# Editing a nanobody against an archaeal arsenate reductase

A cysteine in a loop just ahead of a helix is the landmark of this site on an archaeal arsenate reductase (glutaredoxin). The binder is a 116-residue nanobody, numbered sequentially along its chain rather than by an antibody scheme. Every structure and every effect on binding described here is computed, not measured.

Target: MTTLYHNPRCSKSRSALAMCQASDQDVNVRLYLNEPLTIEELNGILSRLKGPVSKIVRTKDTKFKLVDSTMLNLEEADSIAEFLSLHGHLMERPLLDDGTTAIIGRPVEHLDQLL

Starting nanobody: EVQLVESGGGLVQAGGSLRLSCAASGSISDVDVMGWYRQAPGKQRVVVASIFSSGFLKYSNSVKGRFTISRDNAKNTVYLQMNSLKPEDTAVYYCWLLLESGAEYWGQGTQVTVSS

Computed backbone of the complex, before any changes:
């Protein structure tokens, strides 16, 4: 099952949605800020993520300074999953996961690999 | 604050061609995506083609090879060249604009009718 992890307030996430809608694939849209991701779901995503797992955390977001990151280890998927289960707004978006591979859409056209 | 005006619709026989234009005016900041949606009678509005700020193009499979999207950045205008038109392409075609700011705009729509 292909899932777009979507933030409707983010322009890049909305452009990713437009890309998914142009595809023949059935894409499940997960509003992860309304229905938070569990640690198990996040570990699954991280295990499929193309590239360094550290890229899934928005460390340069101004809101990153507002949360407790003292236990966050950007080299450890389990640590990242725990952090993002509590701070889902700091997960990088758009994110597309076809059940085998997960890709961050920055730039958004990289998502076309799974469509 | 942004207005989108479509033009170029009309009646055409199957196998024919049409070229749609969409001119954006007003307070236009950095554009993220421009594109075309269509809505057939009794159906939901669906995406036809998109052109991203990078120049990347995405087409729905139903129009690949027949339609070509392009843009003129200096004029903030997007075009849809529609070739080999089929009766199932009959719809109201809407121009769509998404700004980097997240603001989203739609045109009023232009009717395309393809007769057999």
């Amino acid at each position: 099952m292909t899932t777009l992890y979507h933030n409707p307030r983010c322009s890049k996430s909305r452009s990713a949605l437009a890309m998914c809608q142009a595809s023949d694939q059935d894409v499940n849209v997960r509003l992860y800020l309304n229905e938070p991701l569990t640690i198990e779901e996040l570990n699954g995503i991280l295990s499929r993520l193309k590239g360094p797992v550290s890229k899934i955390v928005r460390t340069k977001d101004t809101k990153f300074k507002l949360v407790d990151s003292t236990m966050l280890n950007l080299e450890e998927a389990d640590s990242i999953a725990e952090f993002l289960s509590l701070h889902g707004h700091l997960m990088e978006r758009p994110l597309l996961d076809d059940g085998t591979t997960a890709i961050i859409g920055r730039p958004v056209e990289h998502l076309d690999q799974l469509l | 604050e942004v207005q989108l005006v479509e033009s170029g619709g009309g009646l055409v026989q199957a196998g024919g061609s049409l070229r749609l234009s969409c001119a954006a005016s007003g307070s236009i900041s950095d554009v993220d995506v421009m594109g075309w949606y269509r809505q057939a009678p009794g159906k939901q509005r669906v995406v036809v083609a998109s052109i991203f700020s990078s120049g990347f193009l995405k087409y729905s499979n139903s129009v690949k090879g027949r339609f070509t999207i392009s843009r003129d950045n200096a004029k903030n205008t997007v075009y849809l060249q529609m070739n080999s038109l089929k009766p199932e392409d009959t719809a109201v075609y809407y121009c769509w604009l998404l700004l980097e700011s997240g603001a989203e705009y739609w045109g009023q729509g232009t009717q395309v009718t393809v007769s057999s």

The starting nanobody has no reliably modelled placement on the target and serves as the first running best. All edits are to the binder.

## Design 1: S54Y/Y59M

The predicted change in binding for S54Y/Y59M is a decrease. In CDR2, a small serine becomes a bulky aromatic and a tyrosine becomes a flexible methionine. Neither version docks convincingly, so contacts cannot explain the loss.

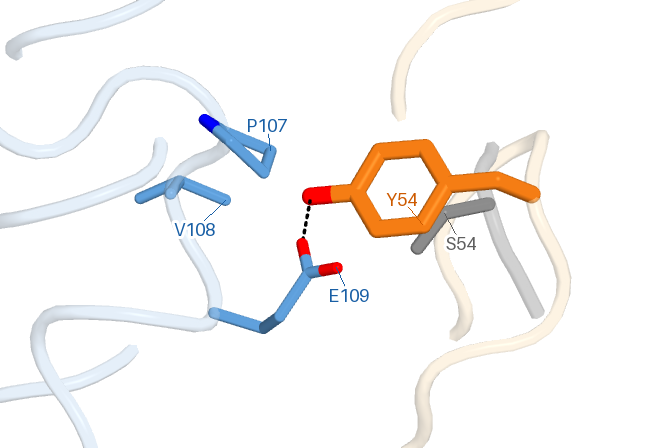
S54Y near target P107, V108 and E109, with the old side chain gray, the new one orange and target residues blue. Dashes in these pictures mark polar contacts in a single prediction; some don't hold up in repeat predictions, and the text doesn't count them.

## Design 2: K58N/E104L

Variant K58N/E104L shows a computed loss in affinity. It removes a positive charge from CDR2 and a negative charge from CDR3, and its placement stays uncertain.

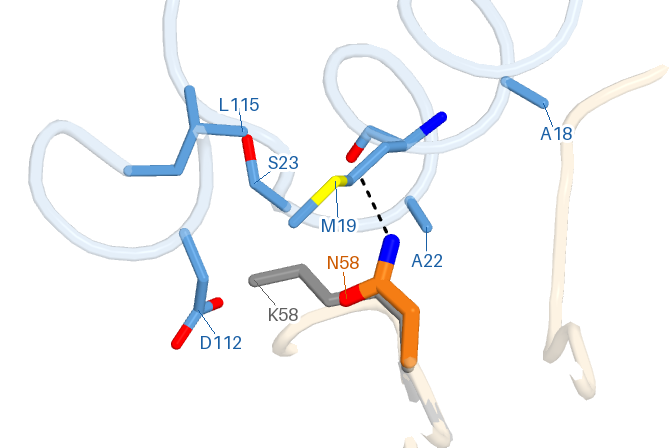
K58N with target residues including M19, A22 and D112.

## Design 3: K58R/L98K

K58R/L98K is a predicted regression from the running best. Arginine preserves the CDR2 charge, while lysine puts a charge in place of a hydrophobic CDR3 residue. No dependable model shows which matters.

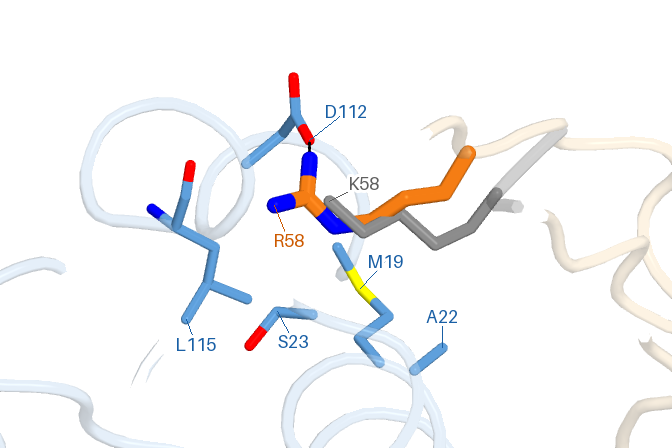
K58R with target residues including M19, A22 and D112.

## Design 4: F52L/K58M

The modelled interaction of F52L/K58M loses strength against the running best. CDR2 trades a ring and a charge for two nonpolar chains without finding a settled position.

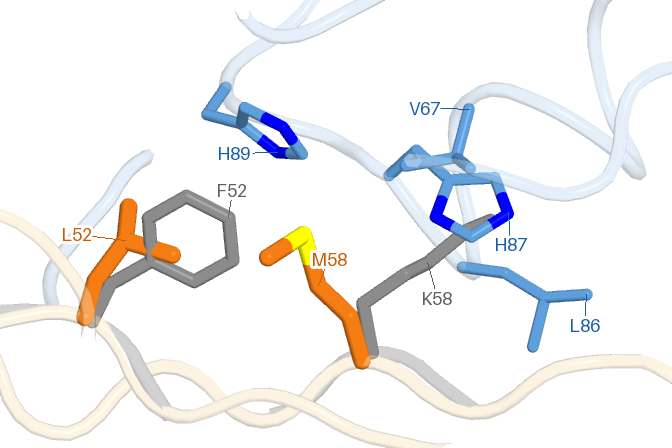
F52L/K58M near target V67, L86, H87 and H89, with the old binder laid onto the new pose.

## Design 5: F56L/E104I

The binder carrying F56L/E104I is expected to underperform the running best. Branched hydrocarbons replace a CDR2 aromatic and a CDR3 acid, and the docking remains unresolved.

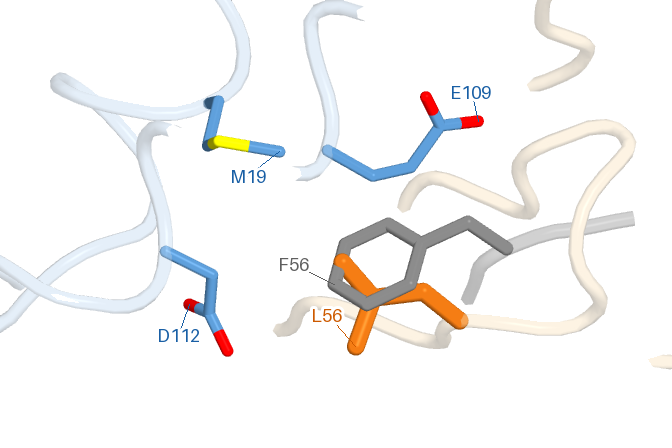
F56L with target M19, E109 and D112.

## Design 6: L98V

For L98V, predicted binding decreases. This CDR3 side chain stays hydrophobic but is one carbon shorter. With no trustworthy interface, the cause is unknown.

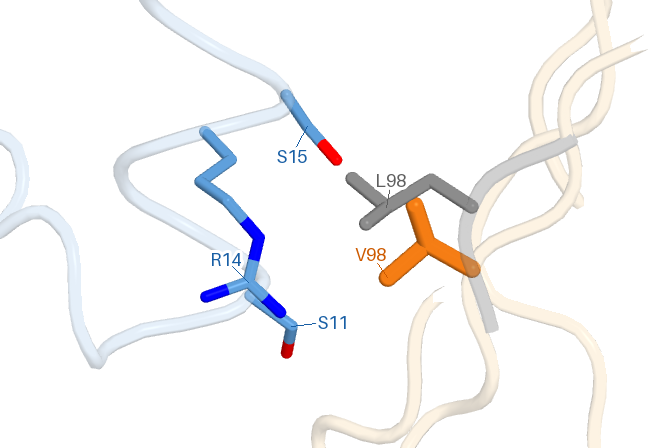
L98V with target S11, R14 and S15.

## Design 7: A103P

Variant A103P shows essentially no change in computed affinity. Proline restricts the CDR3 backbone, but at this position it brings no defined binding mode, and the edit is not kept.

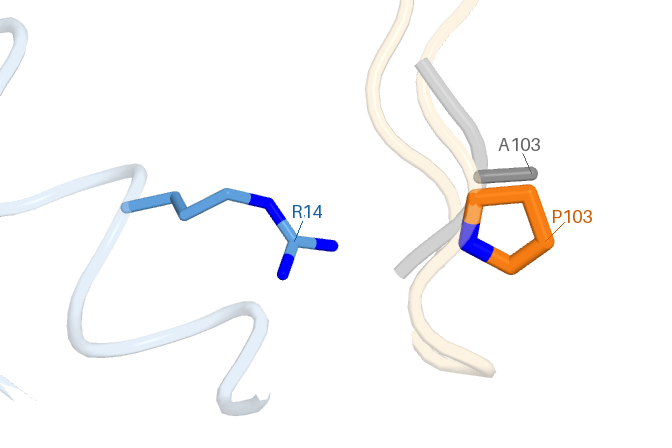
A103P beside target R14.

## Design 8: F56A/E100T

F56A/E100T is predicted to fall behind the running best. It strips a ring from CDR2 and a charge from CDR3, leaving no reliable contacts to interpret.

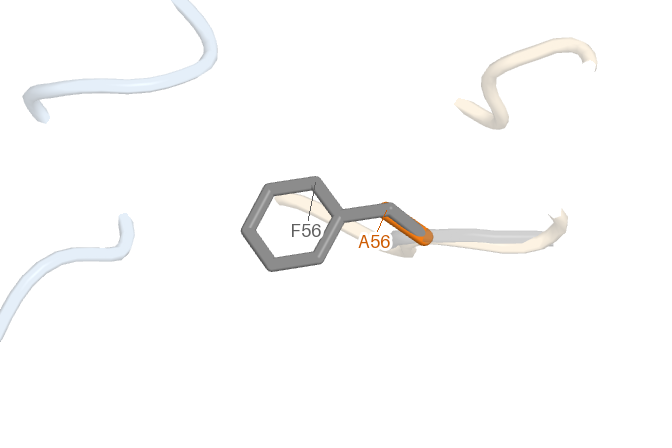
F56A, with the old binder laid onto the new pose and no target residue close enough to draw.

## Design 9: F52L/Y59W

The interaction made by F52L/Y59W is modelled as weaker than that of the running best, which is still the starting nanobody. One CDR2 side chain shrinks and another grows, and the placement is again doubtful.

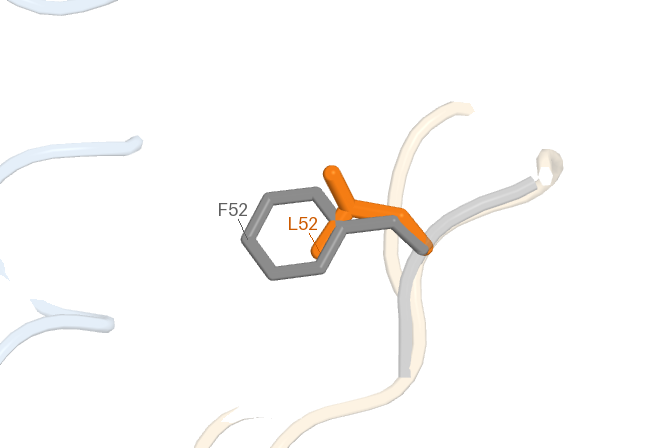
F52L, with the old binder laid onto the new pose and no target residue close enough to draw.

## Design 10: F56Y

The binder carrying F56Y outperforms the running best in predicted binding and takes its place. One added hydroxyl in CDR2 turns an uncertain complex into a well-defined one. Y56 rests against target M19, E109 and D112 and hydrogen-bonds to D112.

Tyrosine plausibly suits this mixed patch because its ring can cover methionine while its hydroxyl donates to a carboxylate. Phenylalanine, leucine and alanine offer no such donor.

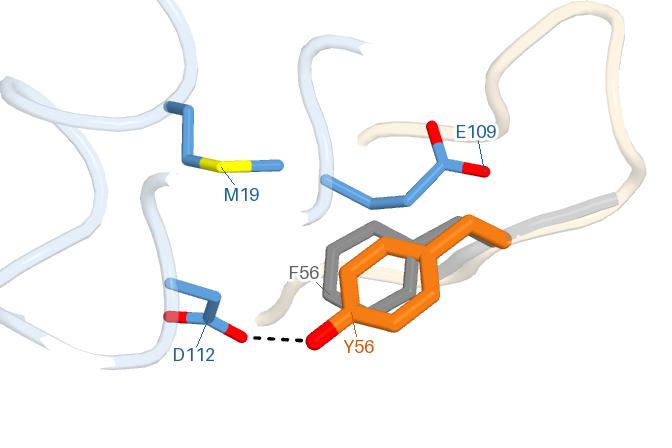
F56Y with target M19, E109 and D112.

## Design 11: F52Q/G102K

The predicted change for F52Q/G102K is a large decrease in binding. In the running best, F52 of CDR2 lies against target S15 and M19, and G102 of CDR3 grazes target S11 and R14. The variant has no reliable placement. Glutamine may cover the methionine poorly, and lysine may be repelled by R14, but the two effects cannot be separated.

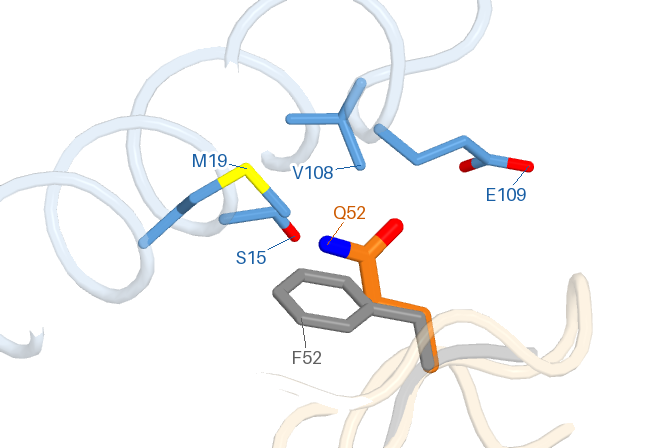
F52Q with target S15, M19, V108 and E109, the variant laid onto the earlier design's pose.

## Design 12: F52Y/G102P

Variant F52Y/G102P shows a large gain in computed affinity and becomes the running best. Y52 retains the packing on target S15 and M19 and adds hydrogen bonds to the backbone of both. P102 sits against target S11, which glycine only brushed, and may also stiffen CDR3.

Other contacts shift. Binder D32 moves its hydrogen bond from target S15 to S11 and packs against K12. Binder L98 reaches target S11, while binder Y37 loses its bond to target Q21. The gain belongs to the pair of edits.

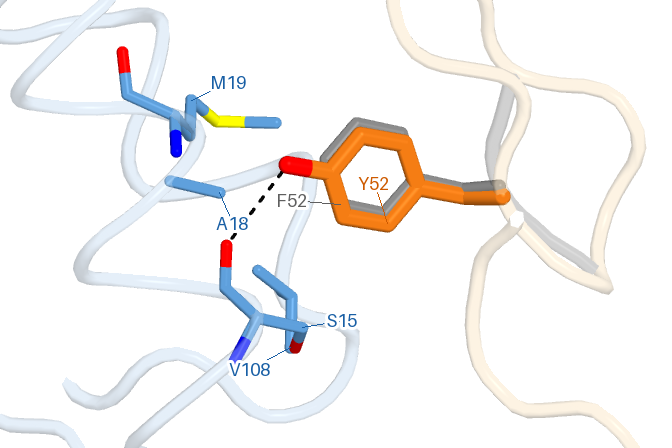
F52Y with target S15, A18, M19 and V108.

## Design 13: Y52F/Y56F

Y52F/Y56F is a large predicted regression from the running best. Both rings keep their packing partners, F52 also reaches target V108, and binder D32 regains its bond to target S15. However, the hydrogen bonds from position 52 to the target backbone and from position 56 to target D112 disappear. Since only two hydroxyls are removed, the pair appears to supply something packing cannot.

This variant differs from the start only by G102P, yet it has a defined placement, suggesting that the proline helps seat the binder.

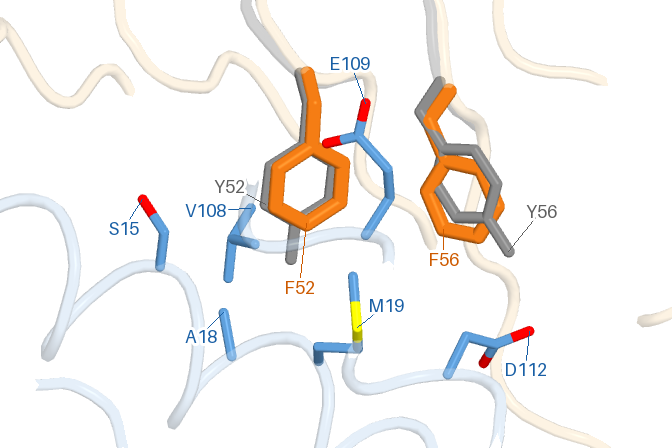
Y52F/Y56F with target residues including S15, M19, E109 and D112.

## Design 14: L98V

The modelled interaction of L98V roughly keeps the strength of the running best, so leucine stays. Valine still meets target S11 and R14 but no longer reaches S15, and the backbone of binder E100 loses a hydrogen bond to target S11.

New contacts may compensate: binder D32 packs on target S11, binder Y52 on target V108, and binder Y37 bonds to target Q21. The same edit is unfavorable in design 6, so its predicted effect depends on the surrounding sequence.

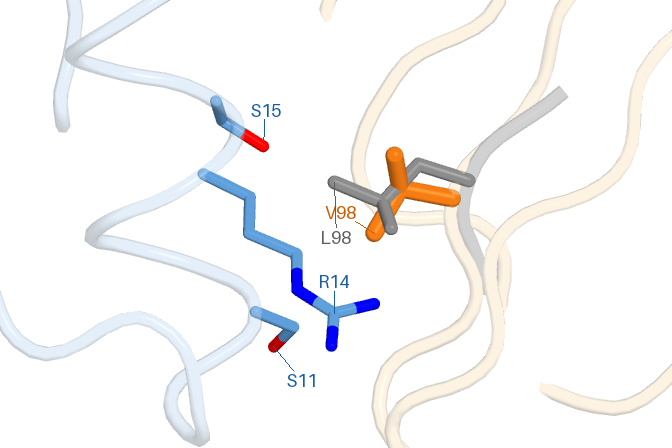
L98V with target S11, R14 and S15.

## Design 15: S54K/Y56N

The binder carrying S54K/Y56N is expected to underperform the running best by a wide margin. Beforehand, S54 hydrogen-bonds to target E109, and Y56 covers target M19, E109 and D112 while bonding to D112. Afterwards, no dependable pose remains.

Lysine might seem a good match for an acidic patch, but it is much longer than serine, and asparagine lacks tyrosine's reach and flat surface. Either change could be responsible.

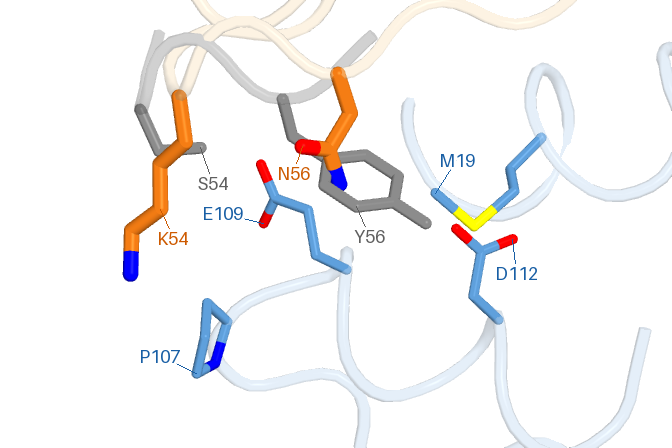
S54K/Y56N with target M19, P107, E109 and D112.

## Design 16: V33S/Y59D

For V33S/Y59D, predicted binding increases, and both edits carry forward. In CDR1, V33 packs on target S15, whereas S33 makes only glancing contact. In CDR2, position 59 just skims target A22 as either residue.

These direct contacts do not explain the gain, which may come from a small readjustment nearby. Binder S53 gains a hydrogen bond to target K12, binder Y52 reaches target V108, and binder D32 shifts its packing from target K12 to S11. Meanwhile, Y52 loses its bond to the backbone of target S15, and the backbone of binder E100 loses its bond to target S11.

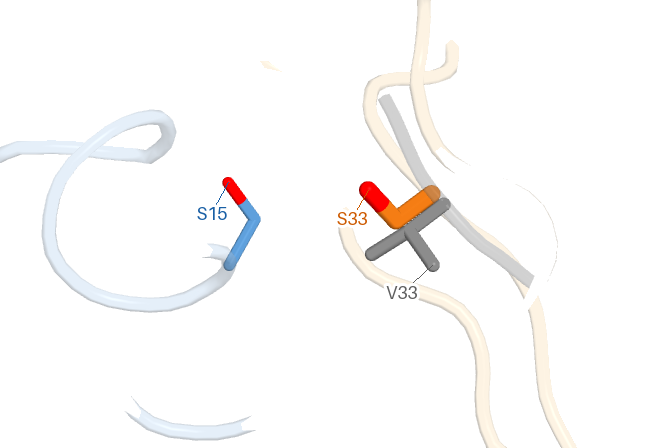
V33S beside target S15.

## Design 17: P102W/E104Q

Variant P102W/E104Q shows a large loss in computed affinity. In the running best, P102 nestles against target R9, C10, S11 and R14, and E104 packs on R14 and forms a salt bridge with it. The variant cannot be placed with confidence. Tryptophan may be too bulky beside the cysteine loop, and glutamine gives up the charge pairing, though neither edit is tested alone.

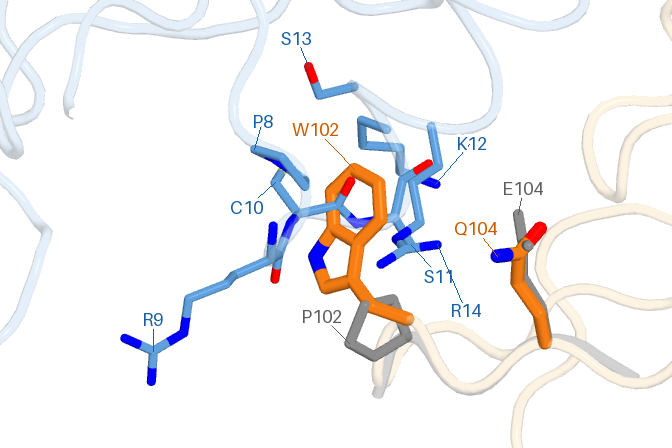
P102W/E104Q with target P8 through R14, the variant laid onto the earlier design's pose.

## What the target wants

The best overall is design 16, carrying V33S/F52Y/F56Y/Y59D/G102P. It has a confidently modelled interface and is predicted to bind far better than the start.

Final nanobody: EVQLVESGGGLVQAGGSLRLSCAASGSISDVDSMGWYRQAPGKQRVVVASIYSSGYLKDSNSVKGRFTISRDNAKNTVYLQMNSLKPEDTAVYYCWLLLESPAEYWGQGTQVTVSS

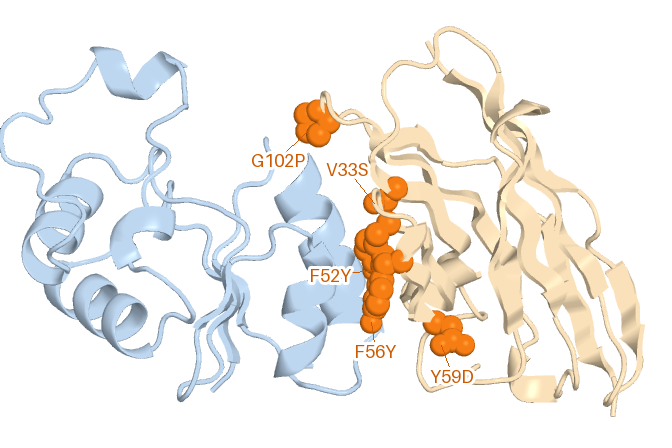
The final complex, with the target pale blue, the binder pale orange and side chains that differ from the start as orange spheres.

The predictions favor tyrosines at binder positions 52 and 56, where they combine packing around target M19 with hydrogen bonds to its backbone and to target D112. They also favor a compact proline at binder position 102, beside the target's C10 loop. The S33/D59 pair is favored for less clear reasons.

Polar partners surround this core in the model. Binder D32 and E104 form salt bridges with target K12 and R14, respectively, and binder K58 pairs with target D112. Binder S53, S54 and N61 hydrogen-bond to target K12, E109 and D24, in that order. Binder V47, W96 and L98 add hydrophobic cover along the helical stretch from target S11 to A22, with valine tolerated at 98 once the interface is established.

The predictions disfavor removing both tyrosine hydroxyls. They also weigh against nonaromatic residues at binder positions 52 and 56, large side chains at 54 and 102, and losing the acid at 104, although each of these warnings rests on paired edits.